Designing a Minibinder for an Organic Solvent Tolerance-like Protein

The surface covered by this binder consists mostly of beta strands, with adjoining loops and a little helix, and it mixes nonpolar side chains with polar and acidic ones. It belongs to an organic solvent tolerance-like N-terminal domain-containing protein from Alphaproteobacteria. All structures and outcomes described here are model predictions, and none comes from an experiment.

Target sequence: MTVFRNLILSLPLVFAATGLLAQGTQVAFGTIQDNSGLPVEVTADSLAVDQNAGTALFTDNVIVIQGEMRLSADNVLVVYDTTAQAIDRIEATGNVVLISGQDAAESERADYNVDDGTIVMSGSVLVAQGPSAISADTMTVQISDGTAQMSGRVKTVLQTGDQ

Starting binder, 81 residues: ESIEDRVARRLEEEGFSPDEIRAVSITGEDLELEESDDPNKFTFRMSKRATVRFNSRPFRAFEAALRLLRDEVREEARRRR

In silico complex, binder last:
């Protein structure tokens, strides 16, 4: 006989469902390993040093390797923080390709924040996933957990013409 | 003795540990140095691609290695005369 407030219990379920729709597009990218403490290797044709600004600019045929992560670009700027005695960030521009494990992504620019362990790829981002690709304005890679979040005009692009 | 070996030895003389020195390696051939009016700004050009290896911390060994490489390339160019 007593309708015991079952209506109240229904309201929490509605709120939980709305939270699930707010997320961007997340994909696996790379391996689940923390590579951020591993050595960084940079190969290039030219290296310009500015000790006043605390920068090292690698240009032409630049390849950056850290563990299973490989990035290539036309230019890579290493900015360091002399107060913290550490690398602050690495900025890559021009024909950026990031490979981690079996995954690959392209963009116009990548920004690696060393303290956060994140790489932000921006400008015509394209990620290869088997026979298809995903495009977006931006992709944020969390190196430590092997995930990436794509945002801005995210869409599937079928490549190879067959599928 | 290669220029890379001389840089490693000078890093040891400046008090960097063996681990720090191994974490910073600069390999390459026919390094050319372009200097500017500012002694803190200089450019290396390589006829064969050079690999620079460093840890994200401590960055001091990497910064010292670049300065010492500049000094060694400058000295090597002087000796060719």
């Amino acid at each position: 006989m007593t309708v015991f407030r079952n209506l109240i219990l229904s309201l929490p379920l509605v709120f939980a469902a709305t939270g699930l729709l707010a997320q961007g597009t997340q994909v696996a990218f790379g391996t689940i390993q923390d590579n951020s403490g591993l050595p960084v290797e940079v190969t290039a044709d030219s290296l310009a040093v500015d000790q006043n600004a605390g920068t090292a600019l690698f240009t032409d045929n630049v390849i950056v390797i850290q563990g299973e992560m490989r990035l290539s670009a036309d230019n890579v700027l290493v900015v360091y923080d002399t107060t913290a005695q550490a690398i602050d960030r690495i900025e890559a521009t021009g024909n950026v390709v990031l490979i981690s494990g079996q995954d690959a992504a392209e963009s116009e620019r990548a920004d690696y924040n060393v303290d956060d362990g994140t790489i932000v790829m921006s400008g015509s981002v394209l990620v290869a996933q088997g026979p298809s690709a995903i495009s977006a304005d931006t992709m944020t890679v969390q190196i430590s957990d092997g995930t990436a979040q794509m945002s801005g005009r995210v869409k599937t692009v079928l490549q190879t013409g067959d599928q | 003795e290669s220029i890379e070996d001389r840089v490693a030895r000078r890093l040891e003389e400046e008090g960097f540990s063996p681990d720090e020195i191994r974490a910073v390696s600069i390999t390459g051939e026919d390094l050319e140095l372009e200097e500017s009016d500012d002694p803190n700004k200089f450019t290396f050009r390589m006829s064969k691609r050079a690999t620079v290896r460093f840890n994200s911390r401590p960055f001091r060994a990497f910064e010292a290695a670049l300065r010492l490489l500049r000094d060694e390339v400058r000295e090597e160019a002087r000796r060719r005369r």

Each mutant is made from the working design, the best so far, and compared with it. Mutations always refer to the binder.

The first mutation is K41R, on the binder's third strand, where lysine forms a salt bridge with target D50. It is predicted to be neutral, so K41 stays. Arginine still touches D50 but loses the bridge, suggesting that this charge pair contributes little.

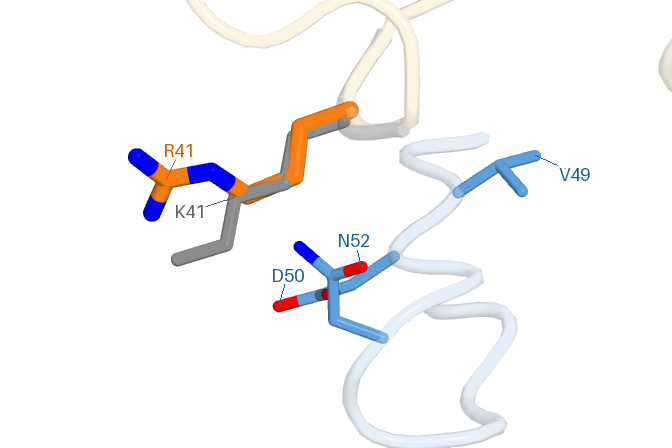
K41R near target V49, D50 and N52, with the old side chain in gray, the new one in orange and target residues in blue. Throughout, dashed lines are the polar contacts of just the one model drawn; only those that persist from model to model count as bonds in the text.

The next mutant combines F42T, F44I and R53K. On the third strand, F42 lies against target V49 and Q51, and F44 against target L47; on the fourth, R53 touches target P39 and forms a salt bridge with target E41. The combination is predicted to be very harmful and is discarded. It yields no reliable bound structure. Loss of two aromatic rings is a plausible cause, but no single mutation can be blamed.

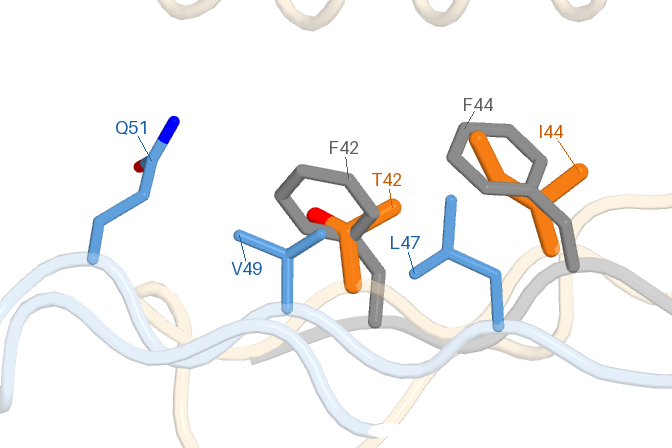
F42T and F44I with target L47, V49 and Q51.

S56L replaces a loop serine that only grazes target S36, A86, I87 and V114. This change is predicted to be highly beneficial, and it enters the working design. Leucine settles among target V40, I87, Y112 and V114, while binder R57 gains a salt bridge to target D115. The likely reason is that leucine buries a hydrophobic patch that the small, polar serine cannot cover.

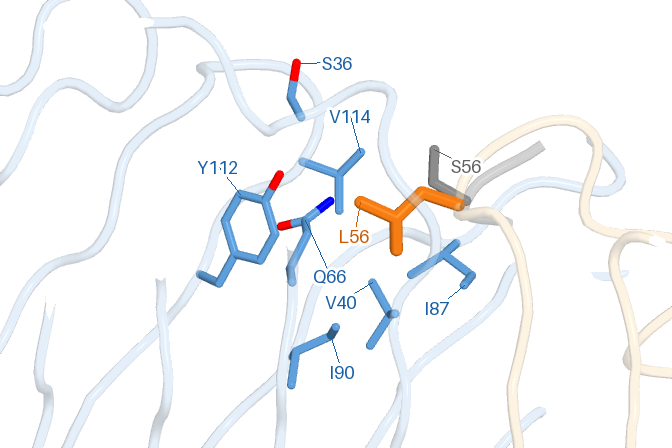
S56L with target residues including V40, I87, Y112 and V114.

In the binder's third helix, L66Y alters a leucine that rests on target V49. The mutation is predicted to be strongly deleterious, and leucine is retained. Tyrosine reaches target L47 and A56 as well as V49, so contacts alone do not explain the result. Its ring may crowd the site, or its hydroxyl may be buried without a partner.

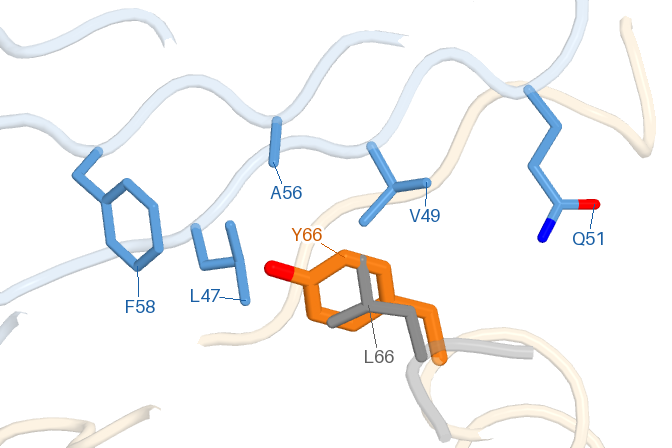
L66Y with target L47, V49, Q51, A56 and F58.

D38N removes the charge from a loop residue that hydrogen bonds to target N52. It is predicted to be harmless, but is not adopted. Asparagine makes no lasting contact with the target, which implies that the bond is dispensable.

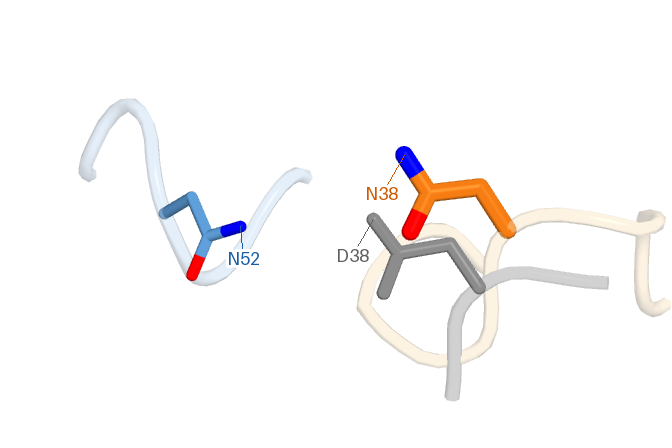
D38N beside target N52.

E63P places proline in the third helix, where glutamate leans on target Y80. The substitution is predicted to be helpful and is carried forward. P63 keeps the Y80 contact, and its backbone hydrogen bonds to target Q51. Nearby packing shifts, with binder M46 and F62 gaining contacts and F54 and F59 losing some. Removing the charge or reseating the helix may account for the gain.

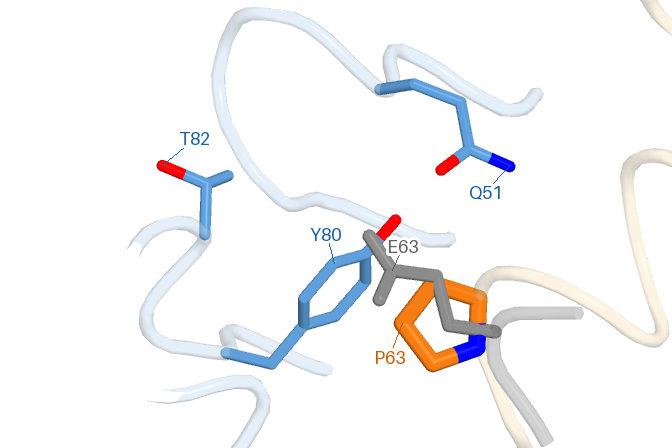
E63P with target Q51, Y80 and T82.

A50I enlarges a fourth-strand alanine that has only faint contact with target V42, T43 and A44. This mutant is predicted to be severely harmful and is set aside. Isoleucine meets target L47 and forms a backbone hydrogen bond with target A44, but binder M46 loses its packing against target A44, D45 and S46. The two binder side chains may be competing for space.

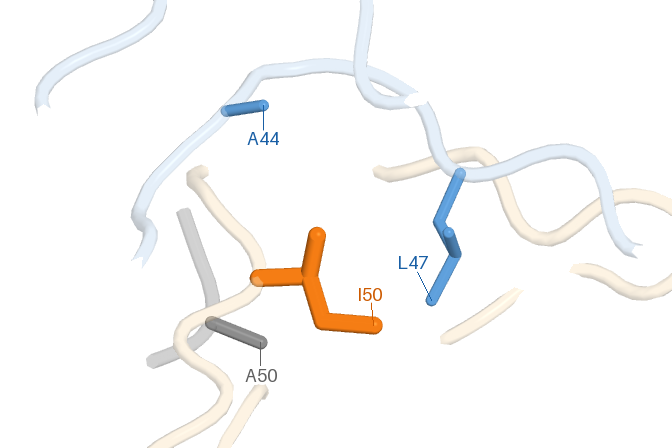
A50I with target A44 and L47.

A50I appears again, now with M46S and F59A. The third-strand M46 lies along target A44 through L47, and the loop residue F59 touches target Y80, A86 and I87. Together the mutations are predicted to be beneficial, and all three join the working design. Binder S46 keeps the backbone bond to target D45, while I50 bonds to target A44 and touches target S46. A59 loses target Y80 but gains a backbone bond to target Q85. Serine plausibly makes room for isoleucine, although the individual contributions cannot be separated.

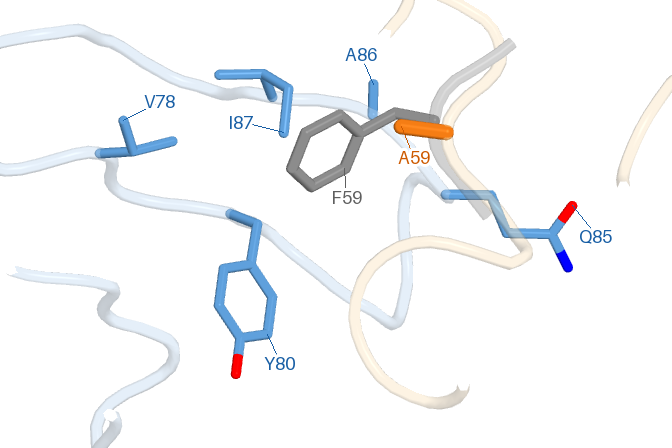
F59A with target V78, Y80, Q85, A86 and I87.

Another mutant carries F42W, R49M and R60T. F42 contacts target V49 and Q51. In the loops, R49 forms a salt bridge with target D45 and hydrogen bonds to the backbone of target T43, D60 and N61, while R60 touches target Q85. The set is predicted to be neutral and is not kept. Tryptophan preserves the contacts of F42, methionine retains only target T43, and threonine scarcely reaches the target. Either the polar network of R49 is worth little, or other changes offset its loss.

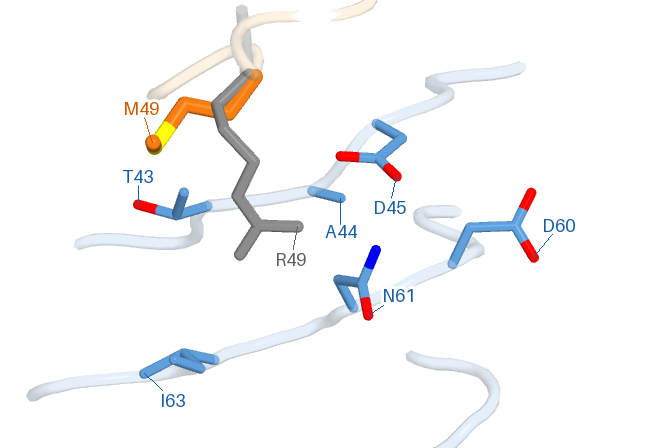
R49M with target residues including T43, D45, D60 and N61.

N40R changes a loop asparagine that pairs with the backbone of target Q51 and hydrogen bonds to target N52. The exchange is predicted to be harmless, with no gain, so N40 remains. Arginine makes the same contacts, which probably explains the tie.

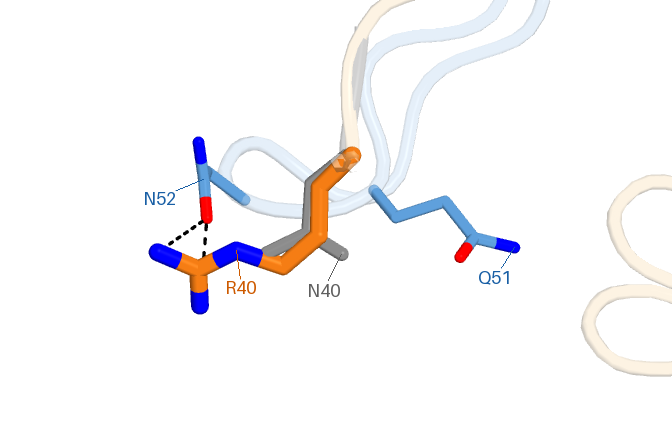
N40R beside target Q51 and N52.

S46M and A59F restore two earlier residues, accompanied by V52A on the fourth strand. Binder S46 bonds to the backbone of target D45, A59 to that of target Q85, and V52 rests against target F58. The result is predicted to be highly deleterious, and the working design stands. A52 still touches F58 and F59 reaches target V78 and Y80, but the backbone bonds to D45 and Q85 disappear, and binder F54 loses target V78 and I87. Crowding is a reasonable inference, particularly as M46 again accompanies I50, though no mutation is isolated.

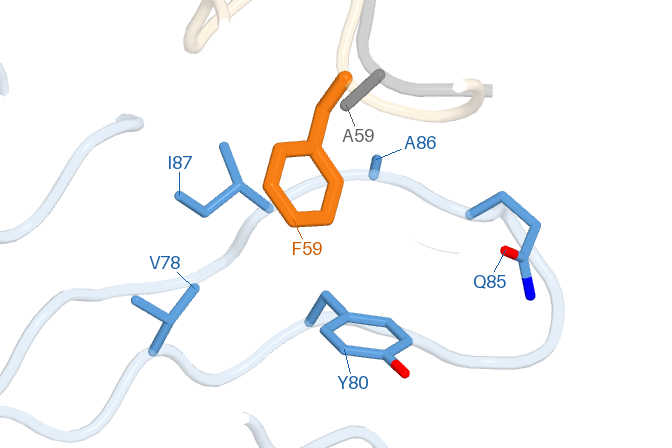
A59F with target V78, Y80, Q85, A86 and I87.

F42Y, R45T and R60H come next. F42 covers target V49 and Q51, the third-strand R45 brushes target D45 and S46, and R60 meets target Q85. This trio is predicted to be neutral and is left out. Tyrosine adds a hydrogen bond to Q51 and histidine one to Q85, while threonine remains marginal. Such bonds may merely replace those made with water.

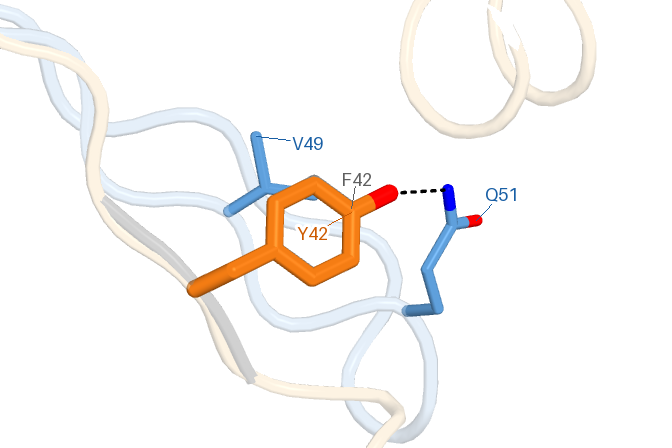
F42Y with target V49 and Q51.

R57L replaces the loop arginine that touches target A86 and pairs with the charge of target D115. The change is predicted to be harmless, though arginine stays. Leucine keeps the A86 contact without the salt bridge, so that bridge seems unlikely to explain the earlier benefit of S56L.

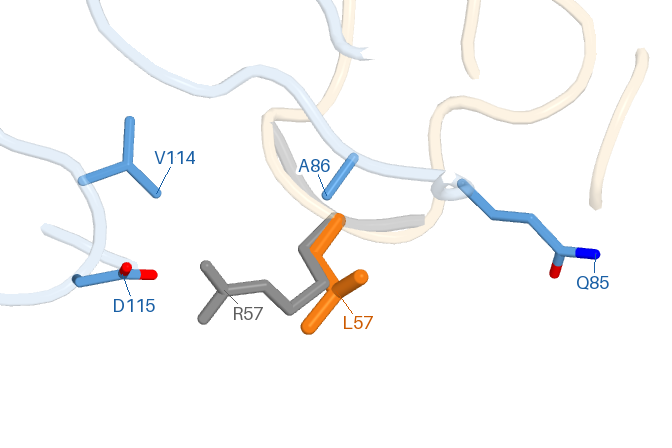
R57L with target Q85, A86, V114 and D115.

On the third strand, T43F puts a ring in place of a threonine that contacts target A48. Its effect is predicted to be neutral, leaving the working design unchanged. Phenylalanine spreads across target S46, L47 and A48, but may be too exposed for the extra contact to matter.

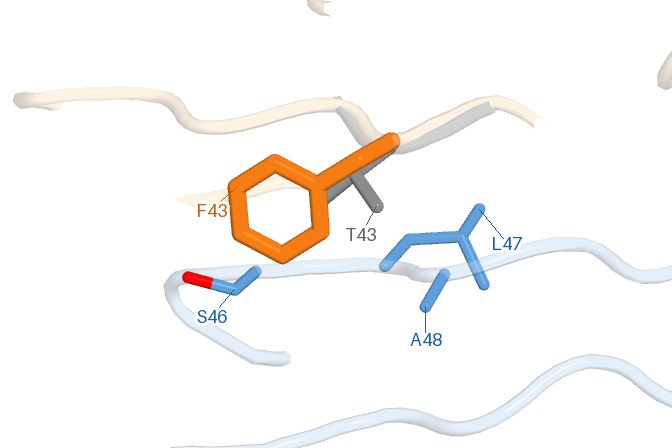
T43F with target S46, L47 and A48.

T51Y makes a similar exchange on the fourth strand, where threonine touches target E41 and hydrogen bonds to target T43. It too is predicted to be neutral and is not retained. Tyrosine touches both residues and bonds to E41 instead, apparently an even trade.

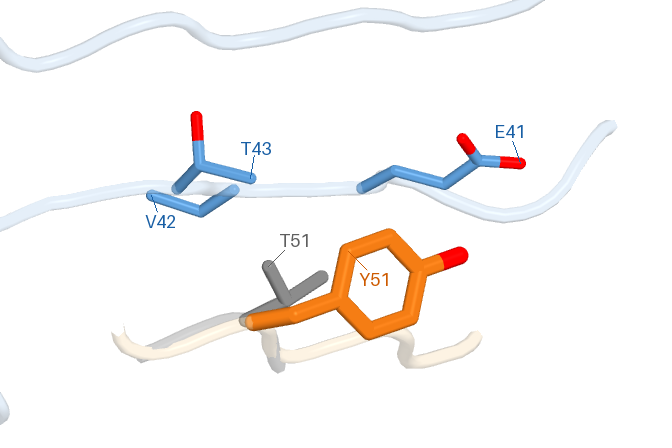
T51Y with target E41, V42 and T43.

V52A is then combined with L56F and P63Y. V52 contacts target F58, L56 occupies the hydrophobic patch around target I87, and P63 touches target Y80 and T82. The mutant is predicted to be harmless but no better, and is not adopted. A52 keeps its contacts, F56 extends to target Q66 and I90, and Y63 keeps Y80 while adding a bond to target Q51. Hydrogen bonds to target N52 and D45 are lost, so gains and losses may cancel. The result also hints that V52A is not the main fault in its earlier combination.

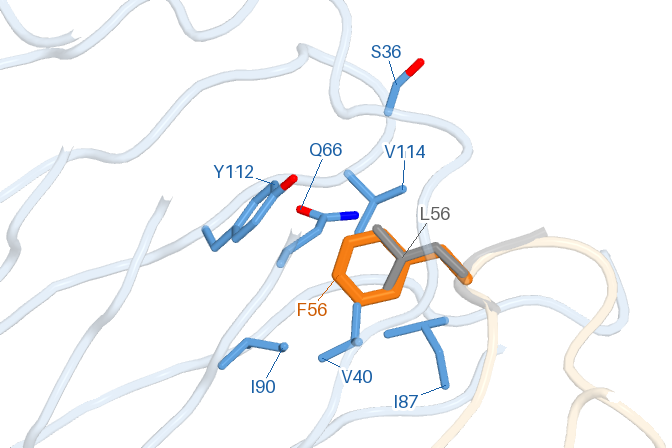
L56F with target residues including V40, Q66, I87, I90, Y112 and V114.

The best design overall carries M46S, A50I, S56L, F59A and E63P, which together are predicted to be highly beneficial relative to the start.

Final binder: ESIEDRVARRLEEEGFSPDEIRAVSITGEDLELEESDDPNKFTFRSSKRITVRFNLRPARAFPAALRLLRDEVREEARRRR

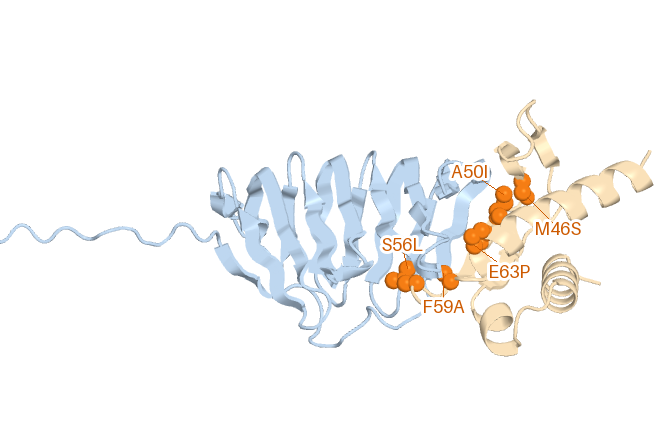
The final complex, with the target in pale blue, the binder in pale orange and side chains that differ from the start as orange spheres.

The predictions favor a binder that pairs its backbone with the target from V40 to Q51, using binder positions 40, 42, 44, 46, 50, 52 and 54. Nonpolar side chains accompany this pairing: F42, F44 and F54 in the best design, with other aromatic rings tolerated at 42. The clearest preference is for a sizeable hydrophobic residue at binder position 56, against target V40, I87, Y112 and V114. Proline is favored over glutamate at 63, and small residues at 46 and 59 are favored as a set with I50.

The predictions disfavor tyrosine at binder position 66, methionine at 46 alongside I50, and the combined replacement of F42, F44 and R53. Polar side-chain contacts at 38, 41, 51 and 57 appear to be negotiable. Against this target, nonpolar packing that leaves room for backbone pairing is expected to matter more than additional surface bonds.